Side-chain edits in a nanobody directed at a DUF3253 domain-containing protein

The site on this DUF3253 domain-containing protein posed a problem of mixed chemistry. Its strands, loops and helices placed hydrophobic side chains among charged ones and exposed backbone groups, so a binder had to cover nonpolar surface without leaving polar atoms unpaired. All structures and binding changes described here came from computational prediction, and none was measured.

Target sequence: MTTILHSPTLDSILMVEEALQHMNYPKKTELWKALPKKMMYQTFCLIIDYLEQSGKLLMDKDGRIVWTWNPTMIKKIQKPGVKLR

Starting nanobody sequence: QVQLVESGGGLVQAGGSLRLSCAASGLTGTILNMGWFRQAPGKEREFVAAINSVGNTNYADSVKGRFTISRDNSKNTQYLQMNSLKPEDTAVYYCAAGVLLAGSGSRYVQYWGQGTQVTVSS

Predicted structure:
């Protein structure tokens, strides 16, 4: 029997995004511990994977995280094929 | 195999400019994020700049206004234009890329270059 991972809620994704934007180059575990509401680590890891694959963050070799999303600098039209849902 | 190769490093006087390049070869997928990190002797690695697949950029405060990251998707290459260089910019600069690999199952893998030395003398 495989472990069933819970799908993240939109609110939980936004919470992680907001926390990351207020931290300076944190480790993954530092970010997880700094969340304003507790979250299962497995759910948190799903959110990080989603944000990576969405191009909103980059992780370095030491597991530190850089926020790469900057809406005020978007110069080109968002590609029509990108789905946020 | 995907490989990232940095070039353009070297010795330059303070106030000068350098342009680093990072080319990906052997690519079998889509590059989502690209970025630069640096590490000076005796210091921890720090973030420099990043650019995502839609051209959204982010910079460390210490380099804003002096460094510009760009990418040429047709060449799978990113560039870091470094202007108004200071001795504190001396470091080994590492290129990184987050890639969504083609093939069965979606796989996200990060690749790193071996680094290129930038030395800024006074």

Residues were numbered sequentially along each chain, not by an antibody convention. In the starting model, binder framework residues Phe37 and Phe47 lay against target Tyr25 and Val66, while binder Glu44 and Arg45 formed salt bridges with target Arg64 and Asp62, respectively. Each variant was compared with the parent, the best design at that point.

1. Carrying Asn33 to Tyr in CDR1, the binder was predicted to attach less firmly. Asn33 had packed against target Gly55 and Leu58 and hydrogen-bonded to Thr68 and the Leu57 backbone. The variant had no reliable modelled pose, suggesting that a bulky ring could not replace the compact amide. The parent was kept.

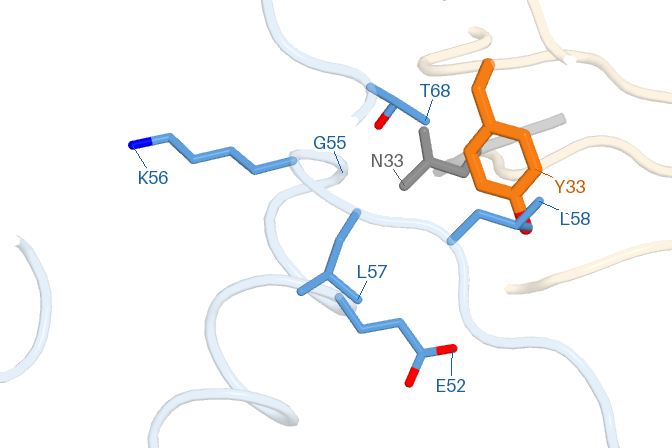
Asn33 to Tyr near target Gly55, Leu57, Leu58 and Thr68, with the old side chain gray, the new one orange and target residues blue. Only one of the repeated predictions is pictured each time, with dashes for its possible hydrogen bonds; the text goes by what most predictions agree on, which may be fewer bonds.

2. Introducing Tyr108 to Arg in CDR3 decreased the predicted affinity. The tyrosine had rested on Glu52 and Gln53 of a target helix. Although arginine could in principle pair with the glutamate, no dependable binding arrangement emerged, so the ring's packing may have mattered more than charge. The edit was dropped.

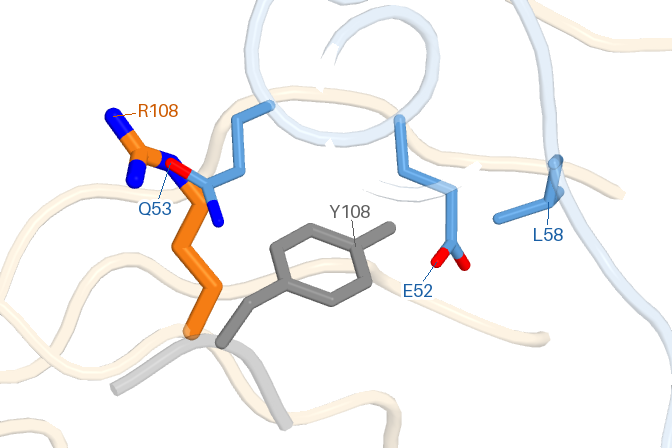
Tyr108 to Arg, overlaid on the parent's pose, beside target Glu52 and Gln53.

3. With Asn58 to Lys in CDR2, the computed affinity rose. Lysine retained the hydrogen bond to the backbone of target Trp67 and added packing against Val66. Its long methylene chain probably supplied nonpolar surface that asparagine lacked. This variant became the parent.

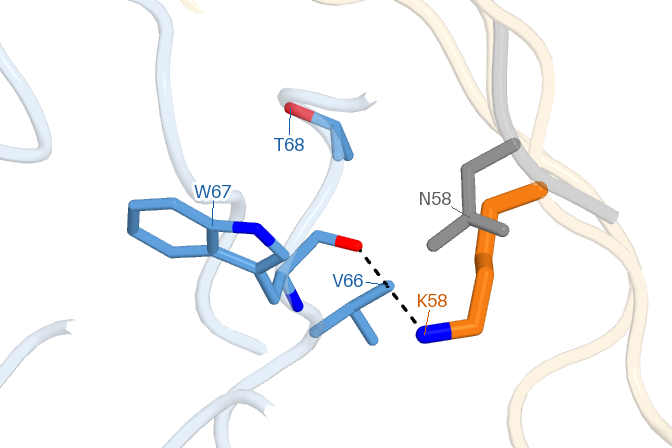
Asn58 to Lys beside target Val66, Trp67 and Thr68.

4. Once Tyr108 to Ser and Gln110 to Leu were made in CDR3, the parent was predicted to be much the better binder. Tyr108 had covered target Glu52 and Gln53, while Gln110 had lain against Leu58 and hydrogen-bonded to the Met59 backbone. The variant could not be placed with confidence. Losing the ring, the amide or both might have been responsible, and neither edit was retained.

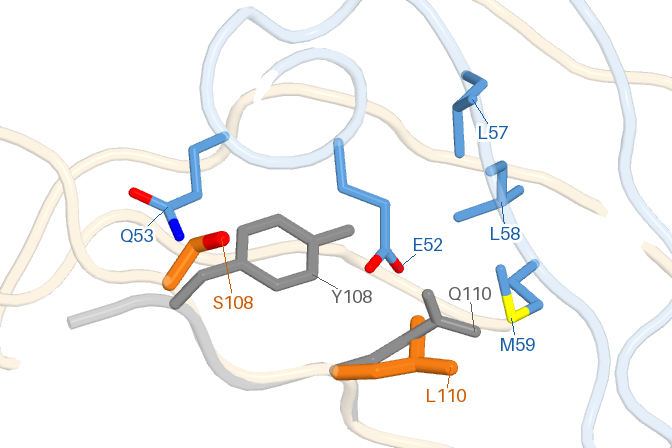
Tyr108 to Ser and Gln110 to Leu, overlaid on the parent's pose, near target Glu52, Gln53, Leu58 and Met59.

5. When introduced into CDR2, Lys58 to Gly severely impaired modelled binding. Glycine removed the side chain that had reached target Val66, and the variant's position on the target became uncertain. Lost packing and a more flexible backbone were both plausible causes. Lys58 stayed.

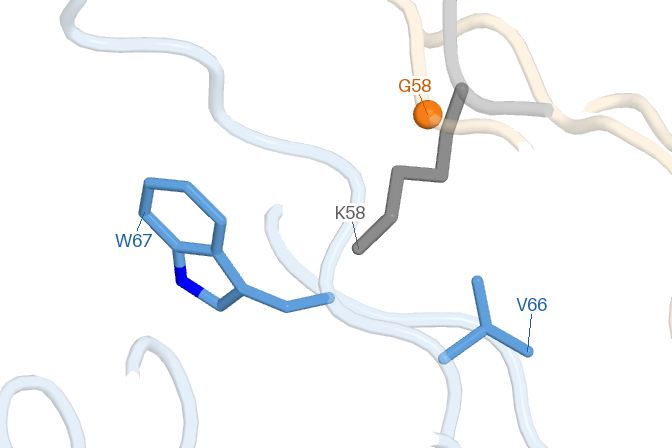
Lys58 to Gly beside target Val66 and Trp67.

6. Bearing Gln110 to Phe, the binder was expected to hold the target less tightly. The ring spread over target Leu58, Met59, Asp60 and Lys61 but lost the hydrogen bond to the Met59 backbone. Binder Arg45 gained a backbone hydrogen bond to target Arg64 while ceasing to pack on Lys61, and binder Trp112 lost contact with target Asp60. Broader coverage apparently did not repay these losses, and the parent stood.

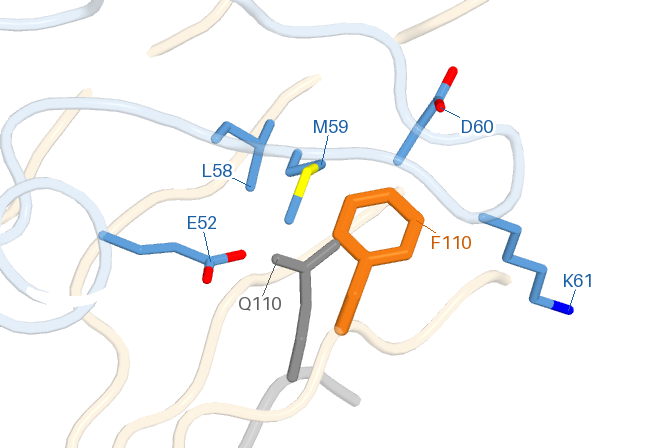
Gln110 to Phe near target Leu58, Met59, Asp60 and Lys61.

7. Combining Val54 to Thr in CDR2 with Tyr108 to Trp in CDR3 sharply decreased the predicted affinity. Val54 had only grazed target Trp69, whereas Tyr108 had packed against Glu52 and Gln53. No trustworthy pose resulted. The larger indole may have fitted the helix poorly, but its effect could not be separated from the threonine's. Both edits were discarded.

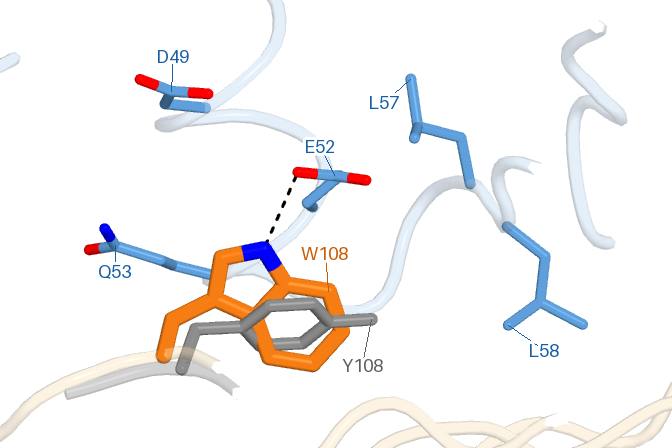
Tyr108 to Trp near target Glu52, Gln53 and Leu58.

8. With Asn56 to Asp in CDR2, the computed affinity held roughly steady. Aspartate, similar in size and shape, packed against target Asn70 and hydrogen-bonded to its backbone just as asparagine had. The added charge seemed to matter little, and the parent kept Asn56.

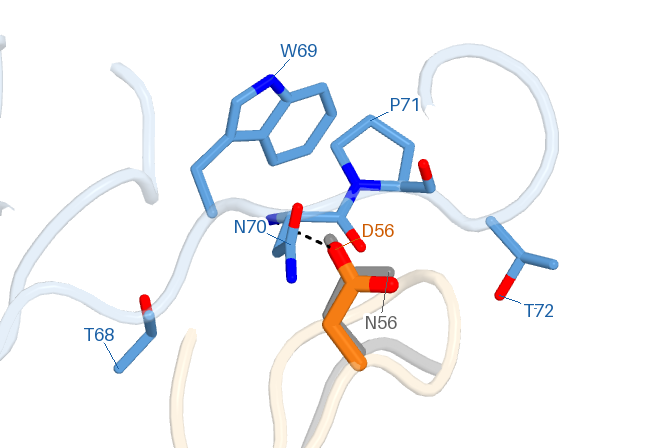
Asn56 to Asp beside target Trp69, Asn70 and Pro71.

9. After Leu32 to Gly in CDR1, the parent remained the better binder in the prediction. Leucine had packed against target Gln53 and Gly55, whereas glycine made no persistent contact. Binder Asn33 gained packing on target Gly55, which apparently did not make up for the missing side chain. Leu32 was retained.

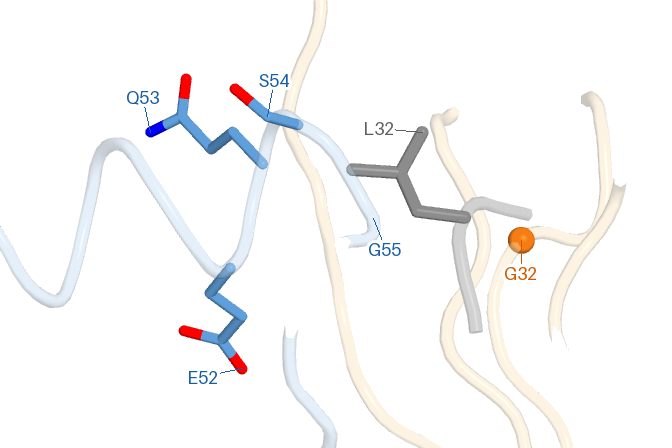
Leu32 to Gly near target Gln53, Ser54 and Gly55.

10. Placed in CDR1, Gly35 to Ser impaired predicted binding. Both residues made only marginal contact with target Leu58, so the local contacts did not explain the result. Elsewhere, binder Arg45 came close to target Lys61, a pairing of like charges that may have contributed. The edit was set aside.

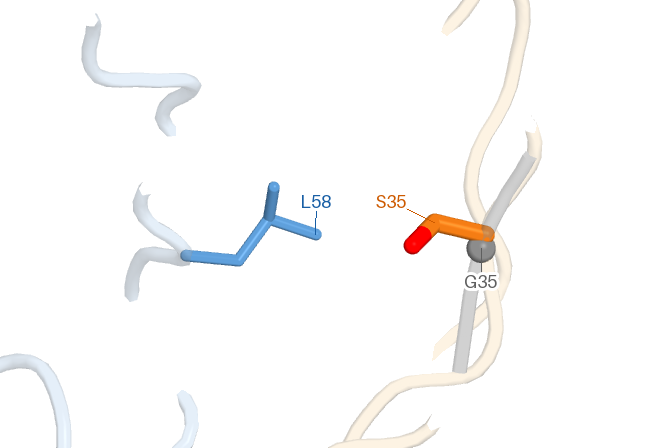
Gly35 to Ser beside target Leu58.

11. Carrying Val54 to Asp and Gln110 to Met, the binder was modelled as attaching less firmly. Position 54 still only brushed target Trp69. Methionine preserved packing on target Leu58 but, like phenylalanine, lost the hydrogen bond to the Met59 backbone. The salt bridge between binder Arg45 and target Asp62 also disappeared. The cost could not be assigned to either edit alone, and the parent was unchanged.

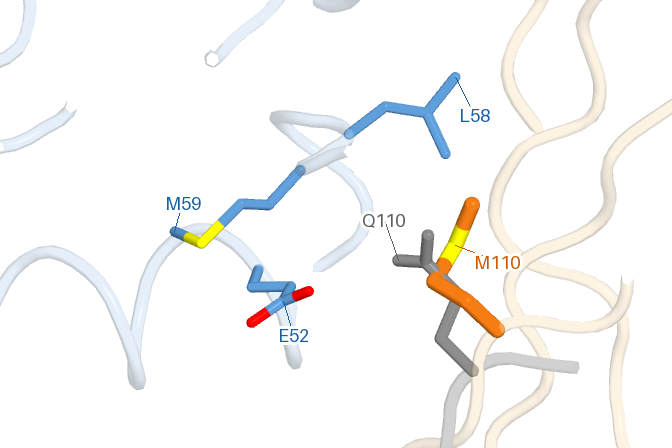
Gln110 to Met near target Glu52, Leu58 and Met59.

12. Introducing Met34 to Tyr in CDR1 and Val54 to Ile in CDR2 increased the predicted affinity. Tyr34, like the methionine, scarcely reached target Leu58. Isoleucine, one carbon larger than valine, turned a glancing contact into packing against target Trp69 and Ile74. That hydrophobic contact offered an explanation, although neither edit was tested alone. Both were carried forward.

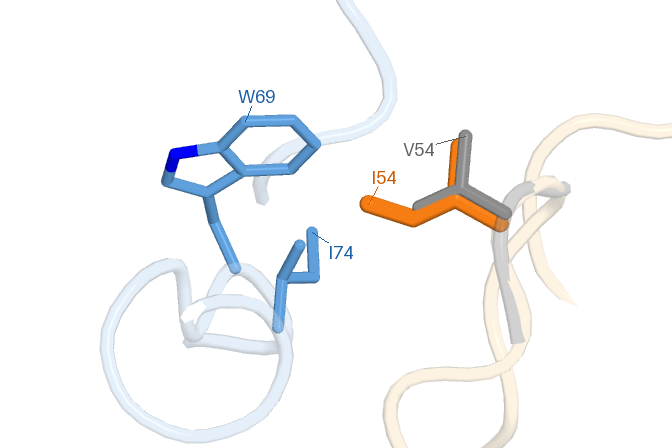
Val54 to Ile beside target Trp69 and Ile74.

13. With Asn33 to Arg and Gly35 to Phe in CDR1, the expected affinity fell steeply. Asn33 had hydrogen-bonded to target Thr68 and the backbone of Gly55 and Leu57, while Gly35 had sat at the fringe of Leu58. The variant found no convincing pose. Crowding was plausible, since smaller enlargements at each position had also fared badly, but the two contributions were unresolved. The parent was kept.

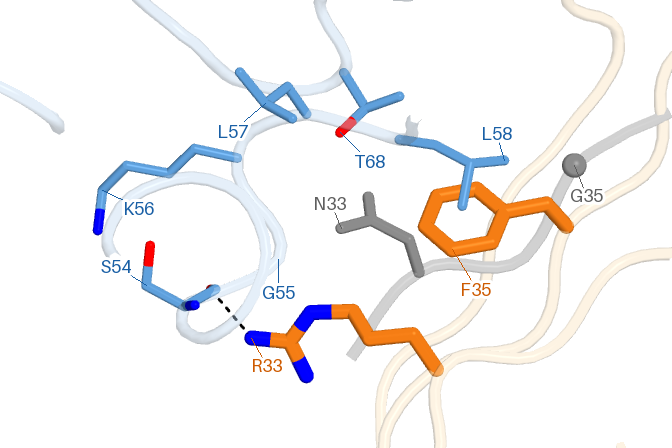
Asn33 to Arg and Gly35 to Phe near target Gly55, Leu57, Leu58 and Thr68.

14. Once Ser53 to Trp was made in CDR2, the parent was outperformed in predicted binding. Serine had made no lasting contact, whereas the indole packed against target Gly55 and Trp69. Covering this unused surface seemed to outweigh the loss of packing between binder Asn56 and target Met73. The variant became the parent.

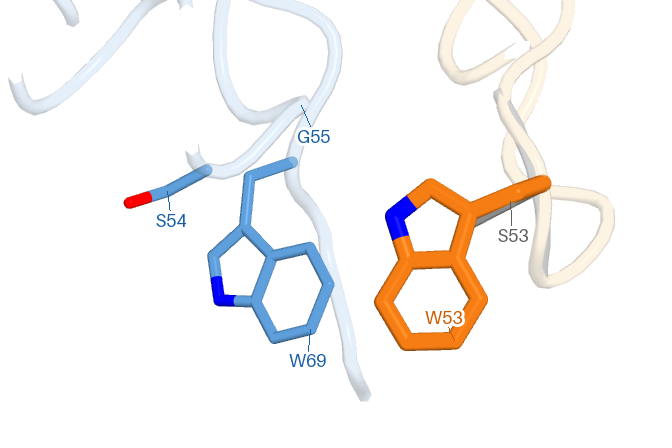
Ser53 to Trp near target Ser54, Gly55 and Trp69.

15. When introduced into this parent, Lys58 to Asp greatly impaired computed binding. Lysine had lain against target Val66, and with aspartate no credible pose remained. Because the similarly sized asparagine had supported a pose, a carboxylate beside this nonpolar residue probably added a penalty beyond the shorter reach. The edit was rejected.

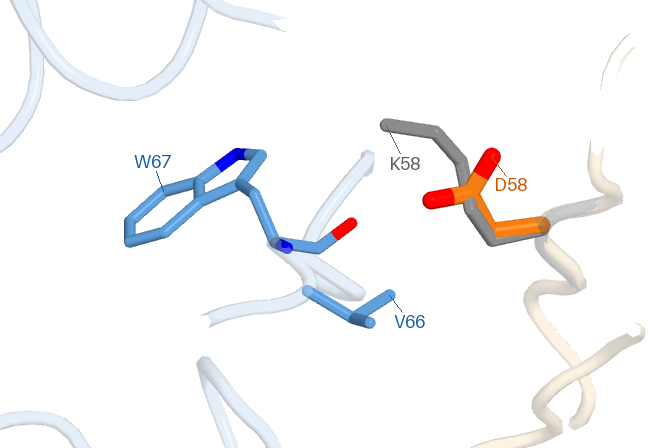
Lys58 to Asp, overlaid on the parent's pose, beside target Val66 and Trp67.

16. Bearing Gln110 to Lys, the binder was predicted to attach more firmly. Lysine kept the hydrogen bond to the target's Met59 backbone and exchanged packing on Leu58 for packing and a salt bridge with Glu52. Binder Tyr108 also gained a hydrogen bond to that glutamate. Unlike the nonpolar replacements, lysine could apparently satisfy both the backbone and the nearby acid. The edit was adopted.

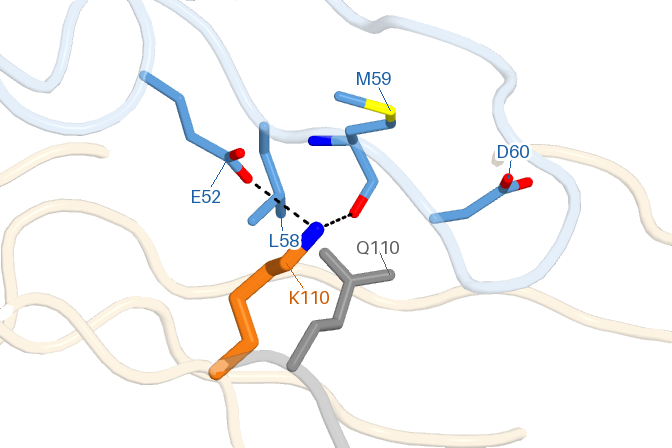
Gln110 to Lys near target Glu52, Leu58 and Met59.

The best design combined Met34 to Tyr, Ser53 to Trp, Val54 to Ile, Asn58 to Lys and Gln110 to Lys. It had a confidently modelled interface and was predicted to bind far better than the starting nanobody.

Final sequence: QVQLVESGGGLVQAGGSLRLSCAASGLTGTILNYGWFRQAPGKEREFVAAINWIGNTKYADSVKGRFTISRDNSKNTQYLQMNSLKPEDTAVYYCAAGVLLAGSGSRYVKYWGQGTQVTVSS

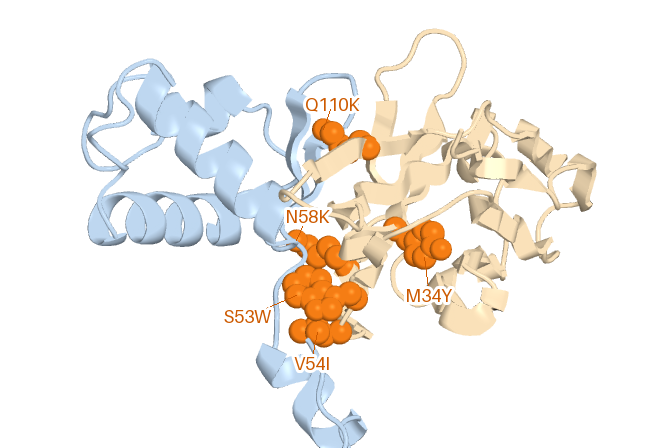
The final complex, with the target pale blue, the binder pale orange and side chains that differed from the start as orange spheres.

Overall, the predictions favored a compact hydrogen-bonding asparagine at binder position 33, facing target Gly55 and Thr68, with leucine at 32 and glycine at 35. They favored tyrosine at 108 and lysine at 110 around target Glu52, and lysine at 58 along target Val66. Near target Trp69, they favored tryptophan at binder position 53 and probably isoleucine at 54, while 56 accepted asparagine or aspartate. The framework contacts of binder Phe37, Glu44, Arg45, Phe47 and Trp112 were present in the final model, but these residues were never edited. The changes to avoid, as modelled, were added bulk at 33 or 35, glycine at 32 or 58, aspartate at 58, replacement of Tyr108, and nonpolar residues at 110 that gave up the hydrogen bond to the target's Met59 backbone.